The target is a DUF2059 domain-containing protein.

Target sequence: MHSSVLPSRSYRLLTAIGISGLLLSGCATSTATPYKVLGGSHSAEIESAYKSALEDLDQSRALEEGRRRNVVEEVMDLKPEEAKRFWPVYTAYRGEMSALGERMARLVADYAARFGKLQDQDASAMTREYMDIDQQALDVKKKYLPKFDSVLNPKQVARFFQTDQKLDAGIKFGMAKGIPLIE

Starting minibinder sequence: LEILREQALYAAITVLRVFMKFLRARIAEGDDDAREQLERIEKFYREFREHEEDYFDEYFGDF

All structures and binding outcomes here are computed predictions, not measurements.

## Candidate 1

How would p.Val15Ala + p.Phe22Trp change the binder's interaction with the target?

Prediction: It would weaken it greatly, so the starting design remains the parent, the best design so far. In the parent, Val15 touches target Gly178 and Ile179, and Phe22 sits among target Ala49, Tyr50, Ala53, Ala109, Ala112 and Ala113. The candidate cannot be placed reliably. Tryptophan may overfill that pocket while alanine leaves a gap.

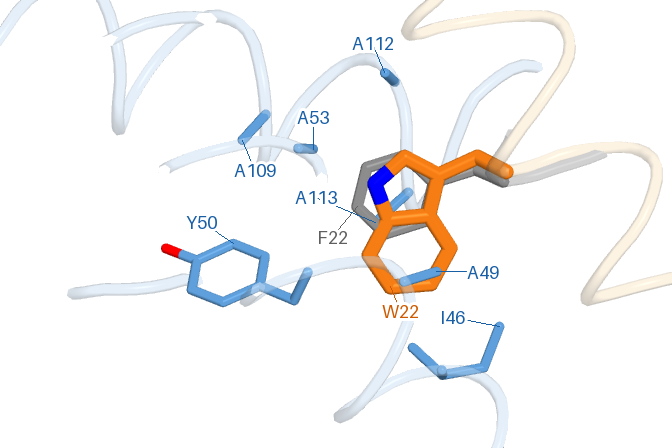
p.Phe22Trp overlaid on the parent's pose, with the old side chain gray, the new one orange, and target residues including Tyr50 and Ala112 blue. The close-ups each come from a single predicted structure, whose polar contacts are dashed; the text goes by what most predictions agree on, which may be fewer bonds.

## Candidate 2

Does the p.Lys21Trp + p.Ala25Tyr + p.Ala28Arg candidate retain less affinity than the parent?

Prediction: Yes, it retains far less. Lys21's salt bridge to target Asp56 and hydrogen bond to target Ser52 disappear. Tyr25 and Arg28 bond with target Ser43 and Glu45 respectively, but the binder shifts, suggesting that the added bulk fits poorly.

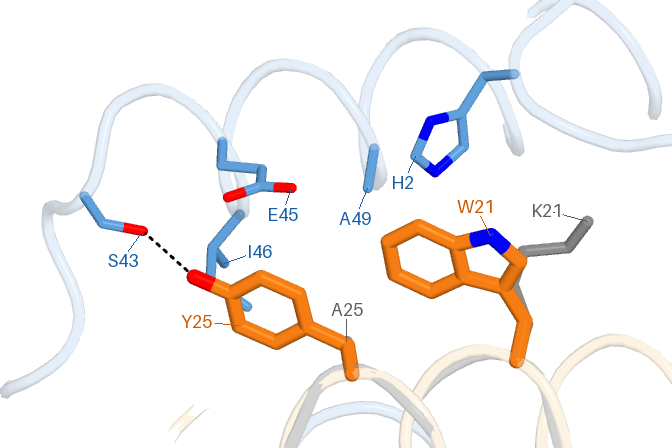
p.Lys21Trp + p.Ala25Tyr near target Ser43, Glu45 and Ala49, with the parent overlaid on the new pose.

## Candidate 3

True or false: the p.Val18Thr + p.Tyr59Phe candidate binds less tightly than the parent.

Prediction: True, it binds less tightly. Val18 rests against target Ala53 and Leu57, which Thr18 only grazes, while Phe59 keeps the contact with target Phe173. The likelier cost is threonine's hydroxyl in a nonpolar patch.

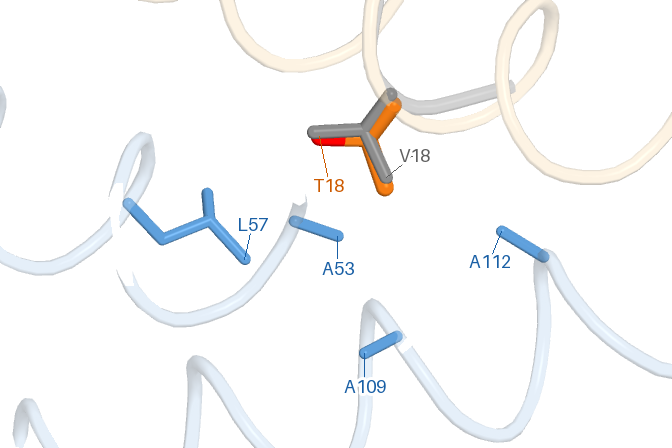
p.Val18Thr among target Ala53, Leu57, Ala109 and Ala112.

## Candidate 4

Can p.Lys21Asn + p.Ala25Gly + p.Phe44Met be regarded as beneficial for engaging the target?

Prediction: No, it is detrimental. Asn21 gives up lysine's packing and bonds and scarcely reaches target Asp56. Gly25 loses touch with target Glu45 and may loosen the helix. Met44's new contacts with target Val5 and Pro180 apparently do not compensate.

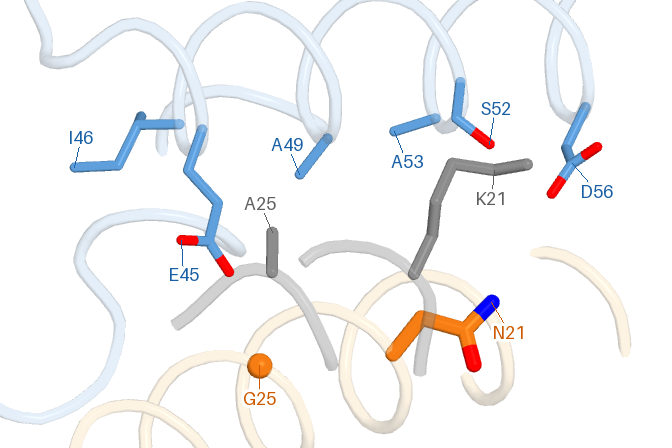
p.Lys21Asn + p.Ala25Gly opposite target Glu45, Ser52 and Asp56.

## Candidate 5

How does p.Ile3Val + p.Phe19Leu + p.Glu29Asp alter the way the binder recognises the target?

Prediction: Recognition is essentially unchanged, and the parent stays. Leu19 loses target Tyr111 and Ile179 but keeps Ala112, Phe115 and Pro180, seemingly enough of this hydrophobic pocket. Val3 still meets target Val71, and Asp29 preserves the hydrogen bond to target Ser43.

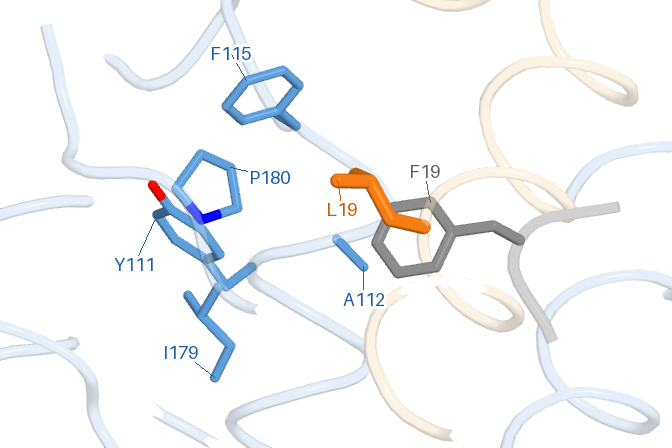
p.Phe19Leu among target Tyr111, Phe115 and Pro180.

## Candidate 6

How should the p.Glu6Lys + p.Phe19Lys + p.Lys21Val candidate rank against the parent in binding?

Prediction: Far below it. No dependable binding arrangement emerges, so any explanation rests on the parent's contacts. Lys19 would put a charge in the hydrophobic pocket, Val21 cannot pair with target Asp56, and Lys6 might repel target Arg67.

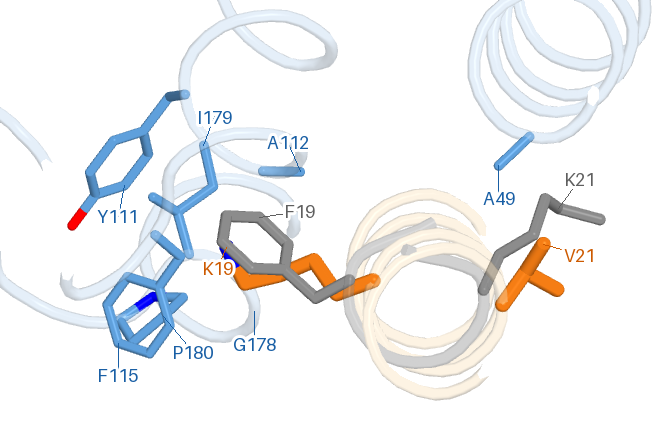
p.Phe19Lys + p.Lys21Val overlaid on the parent's pose, near target Ala49, Phe115 and Ile179.

## Candidate 7

How would p.Phe22Tyr + p.Tyr55Trp change the interaction with the target?

Prediction: It would weaken it. Tyr22 keeps all of phenylalanine's neighbours, and Trp55 gains target Phe173 as binder Phe56 loses it. The contacts offer no clear cause, though burying a hydroxyl among the target's alanines may be costly.

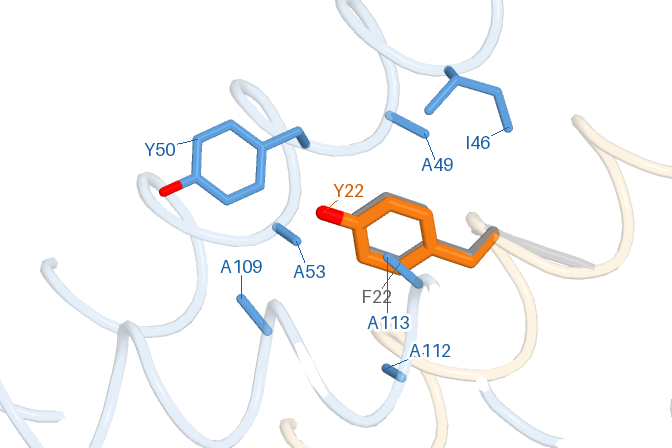
p.Phe22Tyr near target Tyr50, Ala53 and Ala109, with the parent overlaid on the new pose.

## Candidate 8

Does the p.Val18Thr + p.Phe22Leu candidate retain less affinity than the parent?

Prediction: No, it retains about the same, and the parent stays. Thr18 again makes only glancing contact. Leu22 keeps target Ala49, Tyr50, Ala112 and Ala113, and binder Arg26 gains a hydrogen bond to the backbone of that Ala113. Comparison with candidate 3 suggests that leucine may offset a cost from threonine.

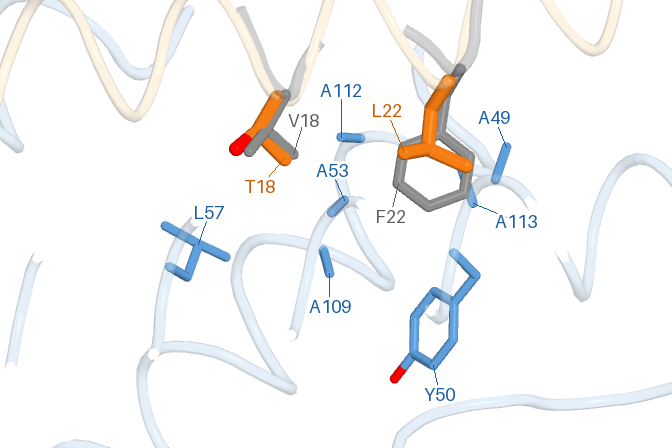
p.Val18Thr + p.Phe22Leu beside target Tyr50, Leu57 and Ala113.

## Candidate 9

True or false: the p.Phe19Tyr + p.Ala25Met candidate binds less tightly than the parent.

Prediction: True, it binds far less tightly. Its placement is too uncertain to assign contacts. Tyrosine's hydroxyl may not suit the pocket that holds Phe19, or methionine may crowd the spot where Ala25 meets target Glu45.

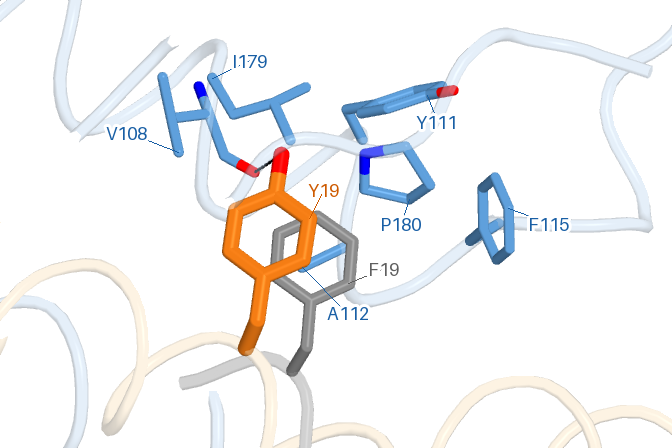
p.Phe19Tyr with target Val108, Tyr111, Phe115 and Ile179.

## Candidate 10

Can p.Phe19Leu + p.Phe56Leu be regarded as beneficial for engaging the target?

Prediction: No, it is inconsequential and is not kept. Leu19 again holds target Ala112, Phe115 and Pro180. Leu56 lets go of target Phe173, a loss that may be minor or balanced by a new salt bridge from binder Glu6 to target Arg67.

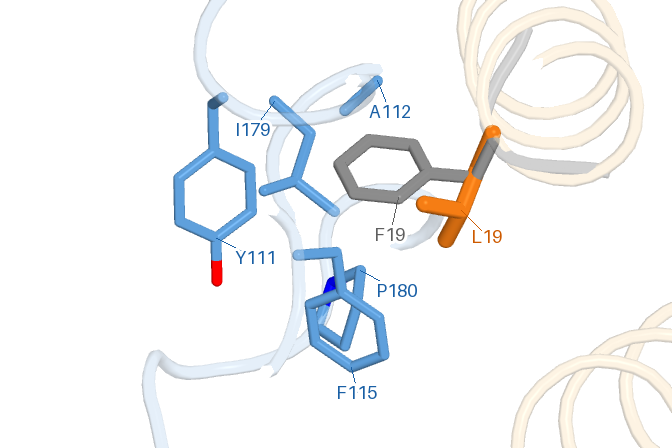
p.Phe19Leu beside target Ala112, Phe115 and Pro180.

## Candidate 11

How does p.Tyr10Phe + p.Phe19Ser alter recognition of the target?

Prediction: Recognition worsens. Phe10 retains target Ser60 and Leu63 and adds Arg67, but Ser19 merely brushes target Ala112. A small polar side chain probably leaves too much of the hydrophobic pocket empty.

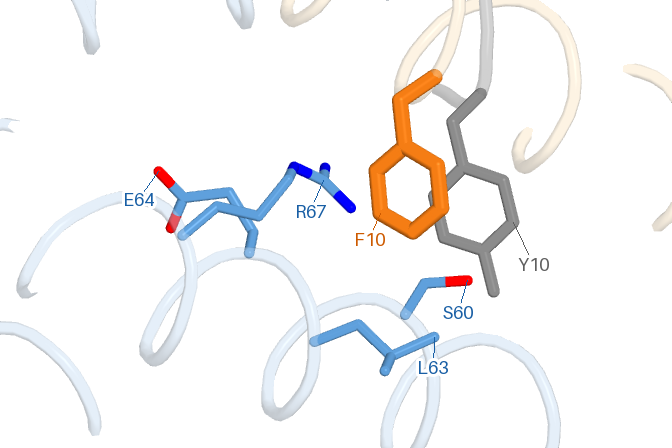
p.Tyr10Phe beside target Ser60, Leu63 and Arg67.

## Candidate 12

How should the p.Leu4Glu + p.Tyr10Gln + p.Phe22Leu candidate rank against the parent in binding?

Prediction: Above it, and it becomes the parent. Glu4 loses target Leu167 but stays against target Lys166, whose charge it complements. Gln10 gives up tyrosine's packing, while binder Gln7 and Thr14 gain hydrogen bonds to target Arg67 and Ser60 respectively. Leu22 may fit the alanine-rich pocket more comfortably than phenylalanine, but no substitution can be credited alone.

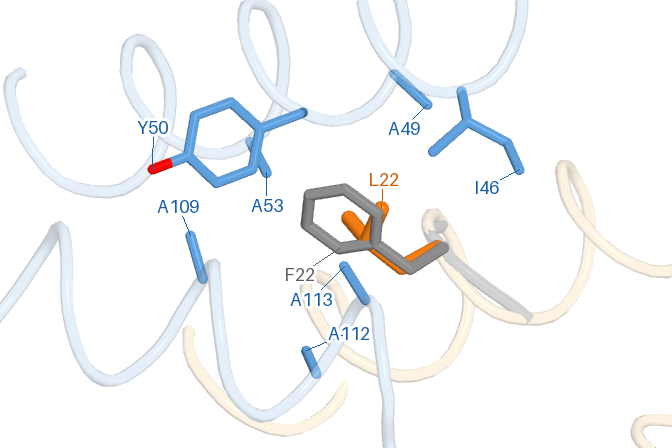
p.Phe22Leu near target Ala49, Tyr50 and Ala112, with the earlier binder overlaid on the new pose.

## Candidate 13

How would p.Tyr55Phe + p.Phe56Met change the interaction with the target?

Prediction: It likely wouldn't change it, and the parent stays. Phe55 lies against target Lys177 as tyrosine does, while Met56 only skims target Phe173. Neither the hydroxyl at 55 nor the ring at 56 appears essential.

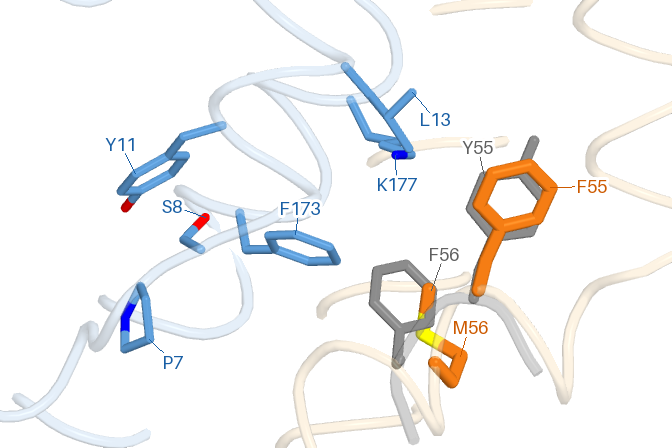
p.Tyr55Phe + p.Phe56Met near target Phe173 and Lys177.

## Candidate 14

Does the p.Lys21Leu + p.Phe44Tyr candidate retain less affinity than the parent?

Prediction: No, it retains about the same and is not adopted. Leu21 forfeits lysine's polar bonds but still covers target Ser52 and Ala53 and adds Ala49. Tyr44 hydrogen-bonds to the backbone of target Lys177. These contacts, with new hydrogen bonds from binder Gln10, may make up for the lost salt bridge.

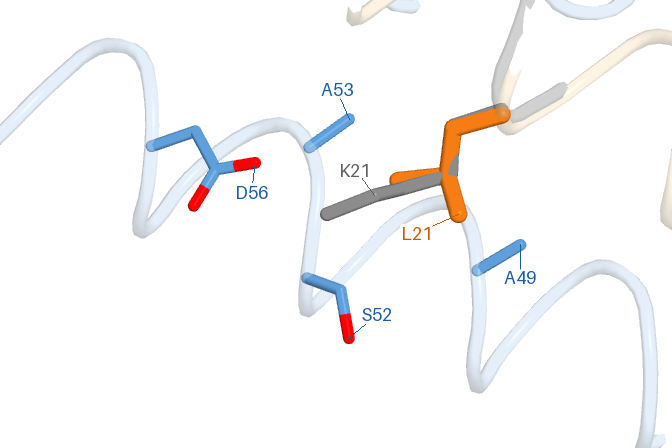
p.Lys21Leu facing target Ala49, Ser52, Ala53 and Asp56.

## Candidate 15

True or false: the p.Lys21Trp + p.Phe44Leu + p.Phe56Ile candidate binds less tightly than the parent.

Prediction: True, it binds less tightly. Trp21 rests on target Ser52, Ala53 and Asp56, and binder Arg17 takes over the salt bridge. Leu44 remains marginal, and Ile56 loses target Phe173. The binder shifts, as in candidate 2, hinting that tryptophan is too bulky at 21.

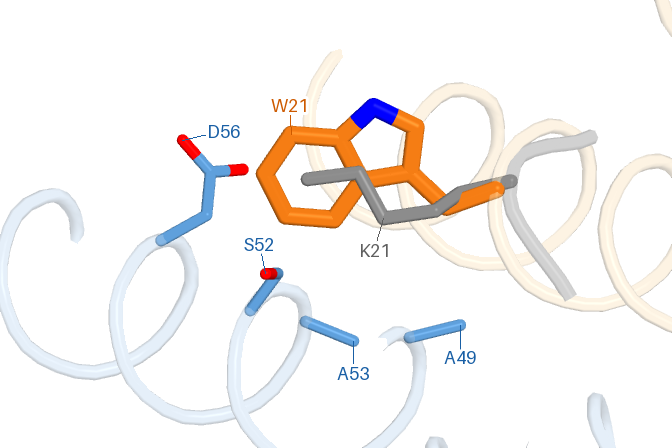
p.Lys21Trp facing target Ser52, Ala53 and Asp56.

## Candidate 16

Can p.Ile3Pro + p.Gln7Ser be regarded as beneficial for engaging the target?

Prediction: Yes, it is beneficial, and this candidate becomes the parent. Pro3 keeps target Val71 but loses Leu167. Of glutamine's contacts, Ser7 keeps only the hydrogen bond to target Glu64, while binder Glu6 settles against target Arg67. The contacts do not readily explain the gain. Proline is often tolerated in a helix's first turn, and smaller side chains may ease the fit.

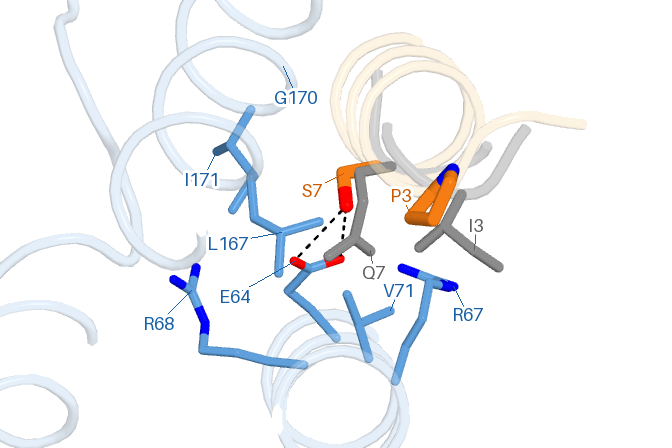
p.Ile3Pro + p.Gln7Ser near target Glu64, Arg67, Val71 and Leu167.

## Candidate 17

How does p.Ser7Arg + p.Leu16Phe + p.Phe19Ala alter recognition of the target?

Prediction: Recognition worsens sharply. Arg7 forms a salt bridge with target Glu64 and Phe16 adds target Lys177, but Ala19 hardly reaches its pocket and binder Pro3 loses target Val71. The vacated pocket is a plausible cause, echoing candidate 11, though bulk at 7 or 16 may contribute.

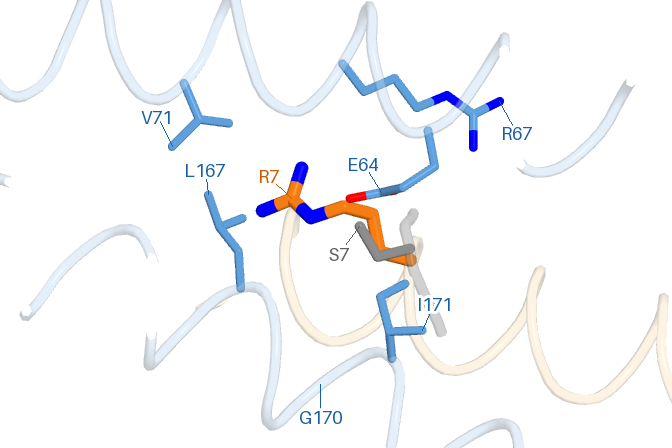
p.Ser7Arg near target Glu64, Arg67 and Leu167.

## Candidate 18

How should the p.Phe44Lys + p.Tyr55Phe + p.Tyr59Phe candidate rank against the parent in binding?

Prediction: About level with it, so the parent stays. Lys44 has less contact with target Lys177 than phenylalanine does. Phe55 keeps that lysine, and Phe59 reaches it while still touching target Phe173. Both tyrosine hydroxyls seem dispensable.

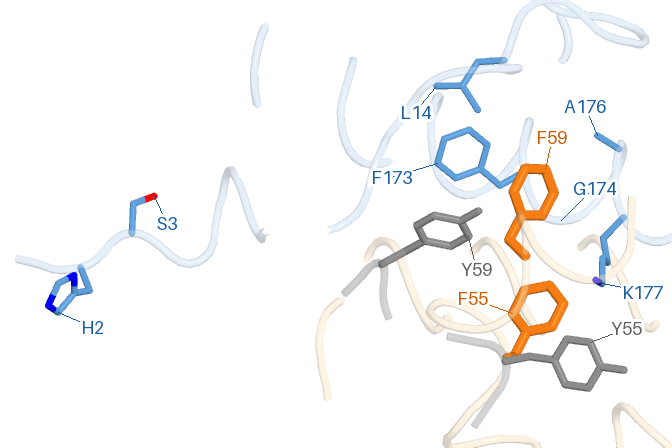
p.Tyr55Phe + p.Tyr59Phe beside target Phe173 and Lys177.

## What the predictions favor

The best design is candidate 16, which carries p.Ile3Pro + p.Leu4Glu + p.Gln7Ser + p.Tyr10Gln + p.Phe22Leu. It is predicted to bind far better than the starting design, and its interface is modelled with confidence.

Final sequence: LEPERESALQAAITVLRVFMKLLRARIAEGDDDAREQLERIEKFYREFREHEEDYFDEYFGDF

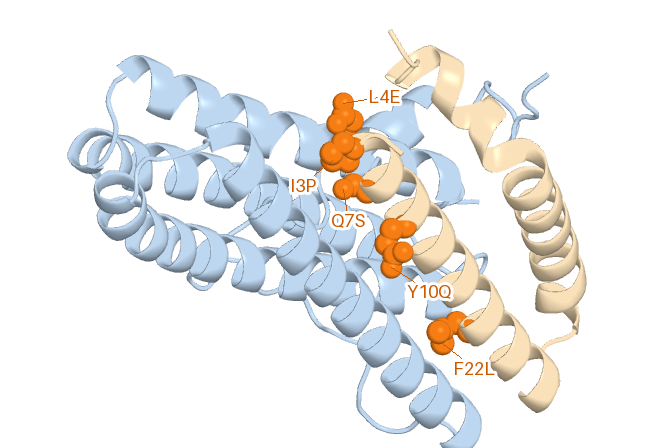
The final complex, with the target pale blue, the binder pale orange, and side chains that differ from the start as orange spheres.

The predictions favor a first helix that presents a nonpolar face, with Ala11, Val15, Val18, Phe19 and Leu22 at its centre. Position 19 needs a substantial hydrophobic side chain, phenylalanine or leucine, against target Ala112, Phe115 and Pro180. Leucine at 22 suits the target's alanine-rich pocket, and valine is the safer choice at 15 and 18.

Polar contacts border this core, pairing binder Ser7, Thr14 and Lys21 with target Glu64, Ser60 and Asp56 respectively, although leucine can serve at 21. Pro3 with Ser7, and Glu4 with Gln10 and Leu22, are favored as sets. On the second helix, positions 44, 55, 56 and 59 lie near target Phe173 and Lys177 and are more forgiving.

The predictions argue against small, charged or hydroxyl-bearing residues at 19, tyrosine or tryptophan at 22, tryptophan or short side chains at 21, and glycine or bulky residues at 25. Each of these warnings is inferred from substitutions made in combination.